The target is ribonuclease VapC from the Bacteroidota/Chlorobiota group.

Target sequence: MSVRNVVLDSSAWIEYILDGPNAGEYAKALQAPAERIIVPTVCIFEVYRSIERIVSVKEALAVTMSMQTFTVDILSEGRAREAAMISRTHALSTADAVIYATALAHNADLLTQDADFMKLPSVRYFKRSR

Starting nanobody, numbered sequentially along its chain: EVQLVESGGGLVQPGGSLRLSCAASGYFIRNLVIGWYRQAPGKGREFVAAIDGGGSTKYADSVKGRFTISRDNSKNTVYLQMNSLRAEDTAVYYCAASYFFGAPPAYWGQGTQVTVSS

Co-folded model of the target and the binder:
């Protein structure tokens, strides 16, 4: 029985970094071997932008450089076409479609607190606290 | 900015004990993996022990059973209890913080000297 890869969407990364209510669930997932944690480059973009705004450029650089410890998935031409089909089929935004396409390509569970993913296969949904 | 300040180093006889402290300050430090590295004269830095925000620990084989890392989140402080000290444990001990287990440390303290000598 093989253990599945893991993708965190951008909000899950940010939740972990900022110690939000679901941070513990994501921390457990991040204990997997580094090669099983897949990081879409769009997540690096969104995490950098959020942490830069909330904390600083220095912290945004530090955390996103640390994310490179894991397996980074660059948005290829093929992945982009897969994401476009997914966006249409599941009514997902561009970034969400890229992230979900990456999870499917790597046989990964997508961990998220975004309800737009809640009903999709291979998604582990964590309700966001308000 | 994350800052790490070590204390508790000193001179101790073989078989003795010391407790090192690492006081952390800055944004969102409770989730950082905080740990200890050491550097003996003429050698590179080597991993000693680390603890994450949830209390999970990792130890180098050379210190297992002798050293215990712990964390007090109310004081933002990580402790390294070093028992059964040997001459080989003589080094500068650095506190370090990483965003994830296995990631290179993003932040370093200035170090505290531990000397084990008769």
């Amino acid at each position: 029985m093989s253990v599945r890869n893991v993708v965190l969407d951008s909000s899950a990364w940010i939740e972990y970094i900022l110690d939000g209510p679901n941070a513990g669930e994501y921390a457990k997932a991040l204990q997997a071997p580094a090669e099983r944690i897949i990081v879409p480059t769009v997540c690096i973009f969104e995490v950098y932008r959020s942490i830069e705004r909330i904390v600083s450029v220095k912290e945004a650089l530090a955390v996103t450089m640390s994310m490179q410890t894991f397996t980074v998935d660059i948005l290829s031409e093929g992945r982009a076409r897969e994401a476009a089909m997914i966006s249409r089929t599941h009514a997902l935004s561009t970034a969400d479609a890229v992230i979900y396409a990456t999870a499917l390509a790597h046989n990964a569970d997508l961990l998220t607190q975004d309800a737009d993913f809640m009903k999709l296969p291979s998604v582990r949904y964590f309700k966001r606290s308000r | 900015e994350v800052q790490l300040v070590e204390s508790g180093g000193g001179l101790v006889q073989p078989g003795g004990s010391l407790r090192l402290s690492c006081a952390a300050s800055g944004y969102f430090i409770r989730n950082l993996v905080i740990g200890w590295y050491r550097q003996a004269p003429g050698k590179g830095r080597e991993f000693v022990a680390a603890i994450d925000g949830g209390g999970s620990t990792k130890y180098a084989d050379s210190v297992k059973g002798r050293f215990t890392i712990s964390r007090d989140n109310s004081k933002n402080t990580v402790y390294l209890q070093m028992n059964s000290l040997r001459a080989e444990d003589t080094a500068v001990y650095y506190c370090a913080a990483s965003y994830f287990f296995g990631a290179p440390p993003a932040y370093w303290g200035q170090g505290t000297q531990v000397t084990v000598s008769s």

Every structure and every effect on binding described here is computed rather than measured.

Trial 1, Y99L + Y107R, is predicted to impair binding severely relative to the starting design. Both CDR3 tyrosines originally hydrogen-bond to target E59, and Y99 also lies against A62, V63 and S66 on a target helix. The variant cannot be placed reliably, so its contacts are unknown and neither substitution can be singled out.

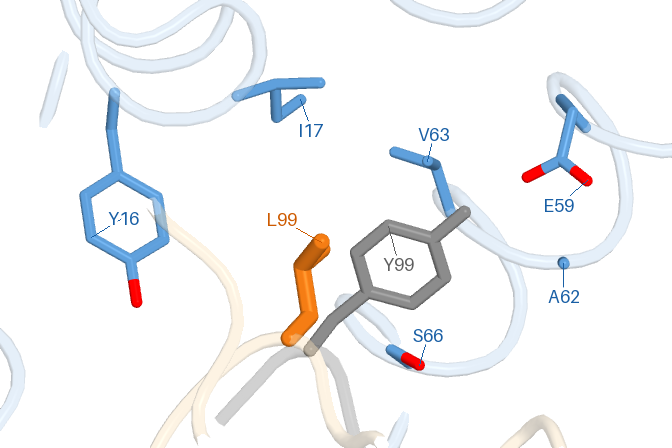
Y99L near target Y16, E59, V63 and S66, with the old side chain gray, the new one orange and target residues blue. In every panel, a dashed line is a polar contact in that particular model; some don't hold up in repeat predictions, and the text doesn't count them.

In trial 2, N31K + F100M is predicted to impair binding greatly. N31 in CDR1 starts out hydrogen-bonded to target D19 and the Y16 backbone, while F100 in CDR3 occupies a largely hydrophobic patch formed by target W13, Y16, L30, S66, M67 and F70. No dependable arrangement of the complex emerges once both are replaced.

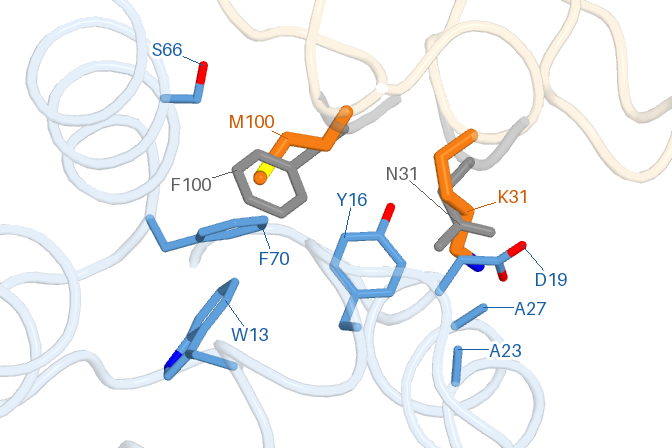
N31K + F100M with target W13, Y16, D19 and F70.

Trial 3 makes N31I + F100D, and a large impairment of binding is predicted. The placement is again uncertain. Isoleucine's side chain cannot hydrogen-bond, and aspartate would bring a charge into a hydrophobic patch, so either could contribute. The starting design remains the current lead.

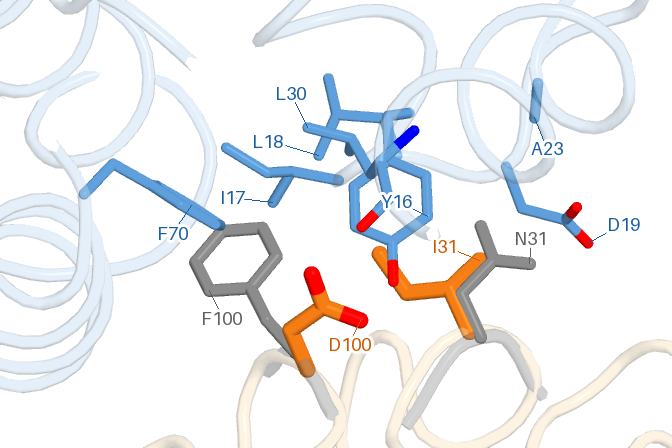
N31I + F100D laid onto the earlier design's pose, near target Y16, D19, L30 and F70.

Trial 4, G54Y + S56G in CDR2, is predicted to improve binding. G54 had no steady contact, whereas Y54 hydrogen-bonds to target loop residue D19 and covers target A23, G24 and A27. These small helical residues plausibly leave room for a flat ring. Position 56 gives up its hydrogen bond to target Q31, while binder K58 gains one to that residue's backbone. The substitutions are not tested separately, and both enter the current lead.

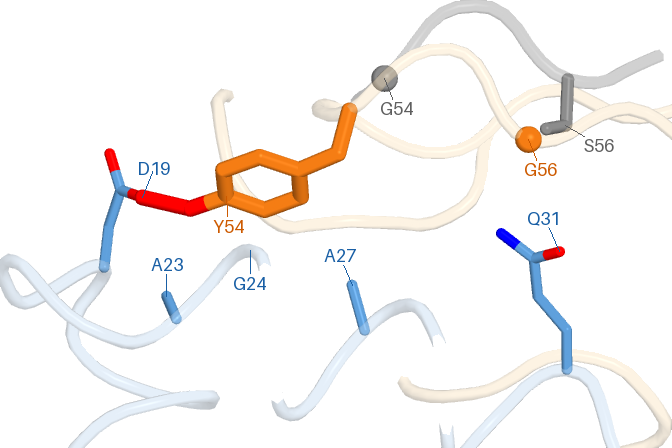
G54Y + S56G with target D19, A23, G24, A27 and Q31.

With Y99F + F101L, trial 5 is predicted to impair binding. F99 keeps the helix packing and gains a backbone hydrogen bond to target Y16, but lacks the hydroxyl that reached target E59. Nearby in CDR3, L101 loses the contact F101 made with target Q31.

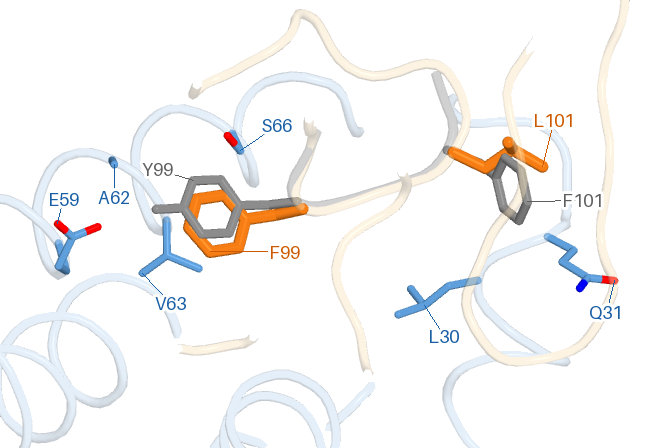
Y99F + F101L beside target Q31, E59, A62, V63 and S66.

Trial 6 makes Y99F alone, which is also predicted to impair binding. The contacts at position 99 change just as in trial 5, so F101L is not needed for a loss. The hydroxyl's bond to target E59 probably matters, although binder K58 and F100 also lose contacts with target Q31 and V63, respectively.

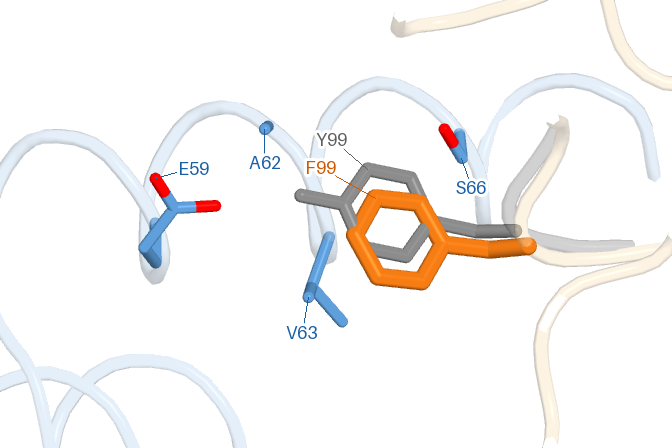
Y99F against target E59, A62, V63 and S66.

F100M + F101Y, in trial 7, is predicted to impair binding sharply. M100 still reaches target W13, S66 and F70 but loses Y16, L30, V63 and M67, suggesting that a flexible chain fills this patch less well than a ring. Binder Y101 only grazes target Q31, and binder Y54 loses its bond to target D19, so the cause may be shared.

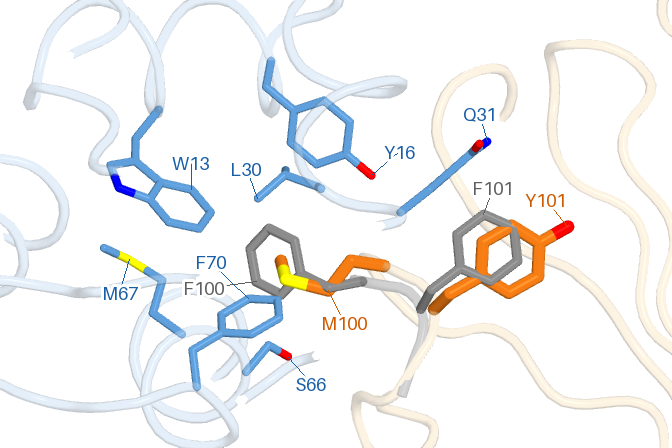
F100M + F101Y among target W13, Y16, Q31, M67 and F70.

For trial 8, Y54N + A103T, the prediction is greatly impaired binding. The smaller N54 loses the hydrogen bond to target D19 and hardly reaches G24 and A27. In CDR3, position 103 shifts its contact from target T69 to F70. Losing the ring is a plausible cause, but it is not isolated here.

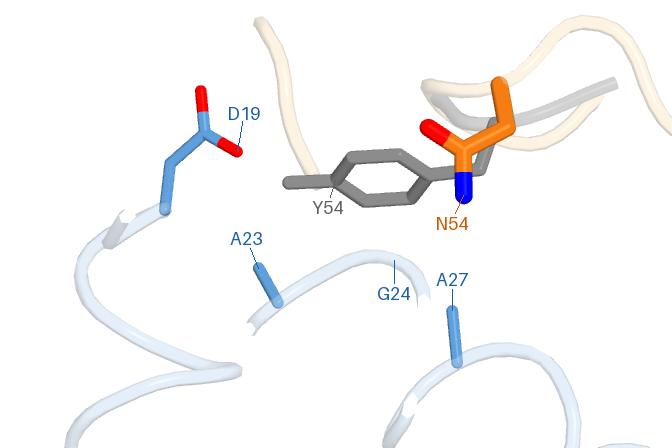
Y54N with target D19, A23, G24 and A27.

Trial 9 introduces G102N and is predicted to improve binding. This CDR3 glycine only brushed target T69, whereas asparagine hydrogen-bonds to the backbone of target Q31 and A32, where a helix gives way to a loop. An amide suits such exposed backbone, which probably outweighs the lost bond between binder K58 and target Q31. N102 joins the current lead.

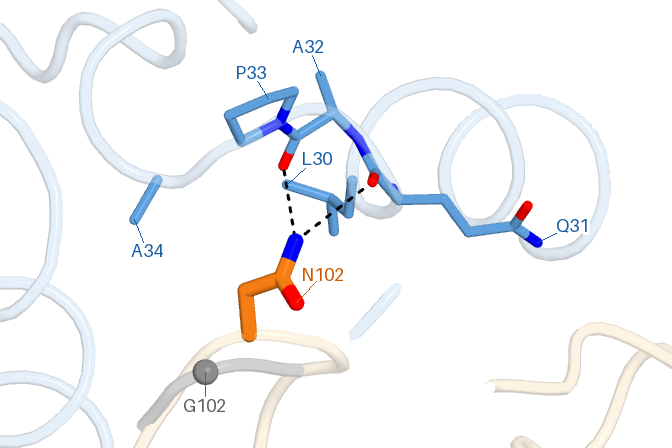
G102N beside target Q31, A32, P33 and A34.

In trial 10, Y54L is predicted to impair binding. Leucine touches target A27 and K28, but gives up the tyrosine's packing against target Y16, A23 and G24 and its hydrogen bond to D19. Hydrophobicity alone appears insufficient here.

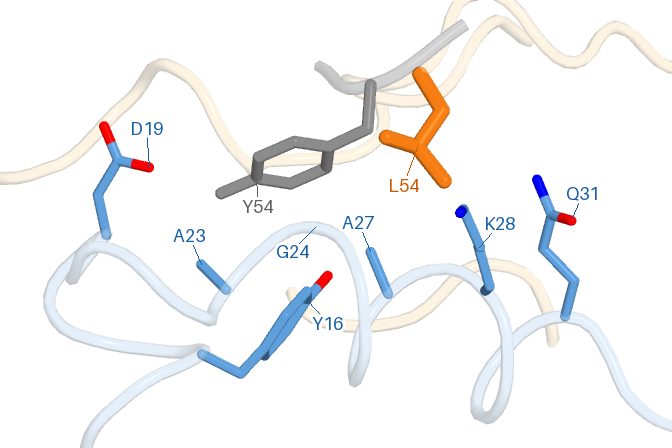
Y54L near target Y16, D19, A23, A27 and K28.

Trial 11 tests N102D, with impaired binding predicted. Aspartate rests against target A34 and loses the bonds to the Q31 and A32 backbone. It is close to asparagine in size but cannot donate a hydrogen bond from its side chain, which suggests that a donor is important.

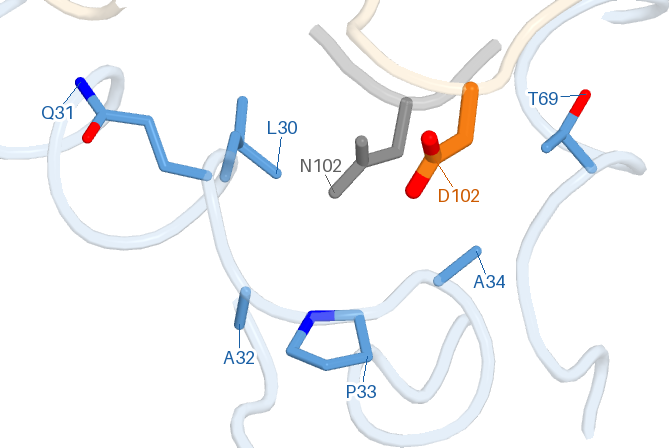
N102D with target Q31, A32 and A34.

N102Y, in trial 12, is likewise predicted to impair binding. Tyrosine also trades the backbone bonds for contact with target A34. Its hydroxyl can donate, but presumably sits too far out to replace the short amide.

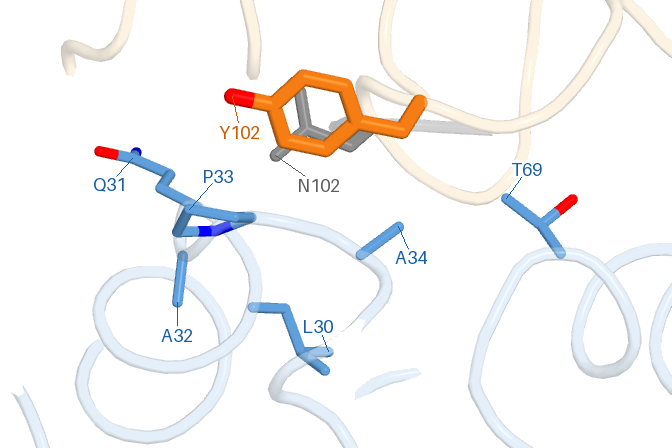
N102Y alongside target Q31, A32, A34 and T69.

Trial 13 combines Y54R + F100L and is predicted to impair binding heavily. R54 keeps only target A23 and G24, forming no salt bridge with D19 despite its charge. L100 retains only target Y16 and F70. Both aromatic sites lose contacts together, so their shares of the loss are unknown.

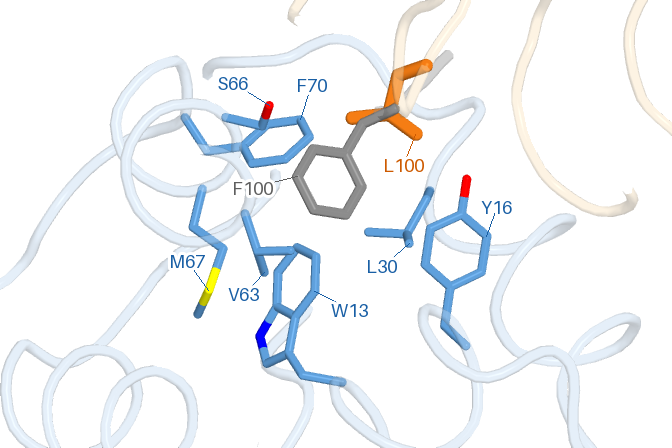
F100L among target W13, Y16, V63, M67 and F70.

Trial 14, R30Y in CDR1, is predicted to leave binding about the same. A salt bridge to target D19 gives way to a marginal contact, suggesting that the bridge contributes little overall. The current lead keeps R30.

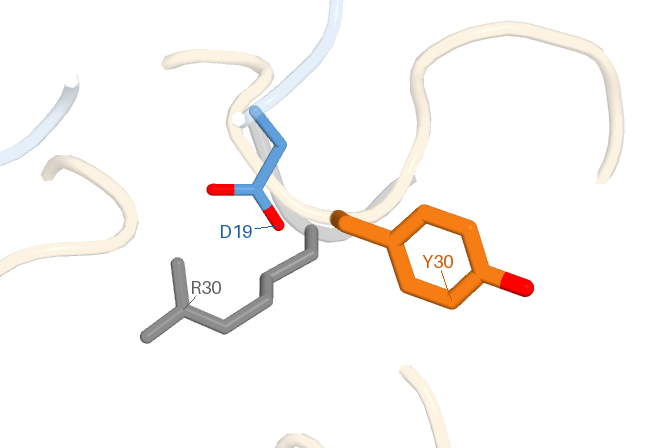
R30Y next to target D19.

In trial 15, G53Y + F100Y is predicted to improve binding. Y53 in CDR2 leans on target D19, where glycine had no stable contact. Y100 preserves most of the phenylalanine's packing, loses target I17 and hydrogen-bonds to the backbone of target V63. Either substitution could account for the gain, and both pass into the current lead.

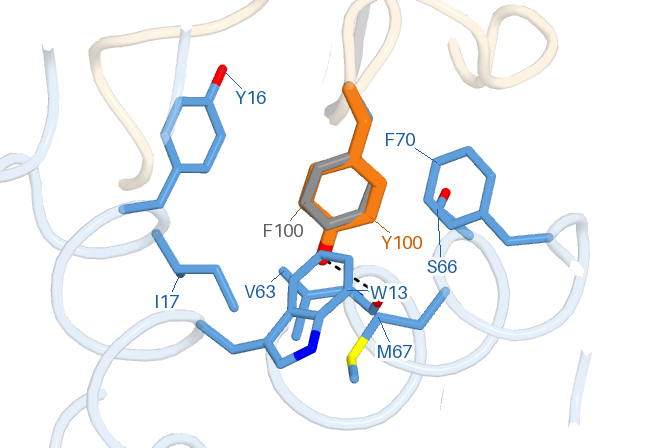
F100Y with target W13, Y16, V63, M67 and F70.

Trial 16, G56N + Y99S, is predicted to impair binding severely. G56 scarcely met target Q31, while Y99 bonded to target E59 and covered A62, V63 and S66. Serine is probably too short to do both, but the variant has no reliable placement and G56N may also contribute.

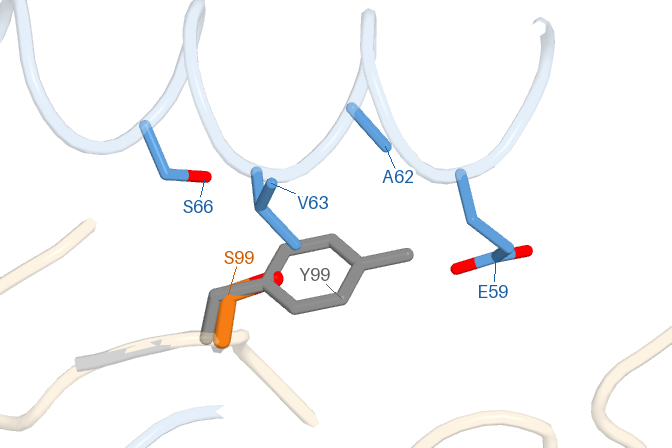
Y99S with target E59, A62, V63 and S66.

The best design overall comes from trial 15 and carries G53Y + G54Y + S56G + F100Y + G102N. It is predicted to bind far better than the start, and its interface is modelled with confidence.

Final sequence: EVQLVESGGGLVQPGGSLRLSCAASGYFIRNLVIGWYRQAPGKGREFVAAIDYYGGTKYADSVKGRFTISRDNSKNTVYLQMNSLRAEDTAVYYCAASYYFNAPPAYWGQGTQVTVSS

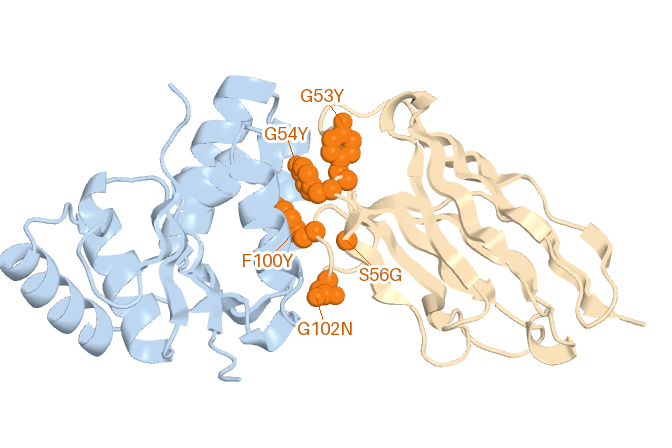
The whole final complex, with the target pale blue, the binder pale orange and side chains that differ from the start as orange spheres.

Against this target, the predictions favor aromatic rings that cover helical surfaces while also making hydrogen bonds. That means tyrosine at binder position 54, over target A23, G24 and A27 and bonded to D19, and tyrosine at binder 99, over target A62, V63 and S66 and bonded to E59. Binder position 100 suits tyrosine or phenylalanine against target W13, Y16, M67 and F70. At binder 102, a short, neutral donor, asparagine, is favored for the backbone of target Q31 and A32. Binder Y53 and G56 are supported only as members of pairs, while position 30 tolerates tyrosine.

The predictions argue against removing the hydroxyl at binder 99, placing leucine at 54, or using aspartate or tyrosine at 102. Every variant with a nonaromatic residue at 99 or 100 also fares far worse, though always alongside a second substitution, so keeping both rings is the better-supported choice.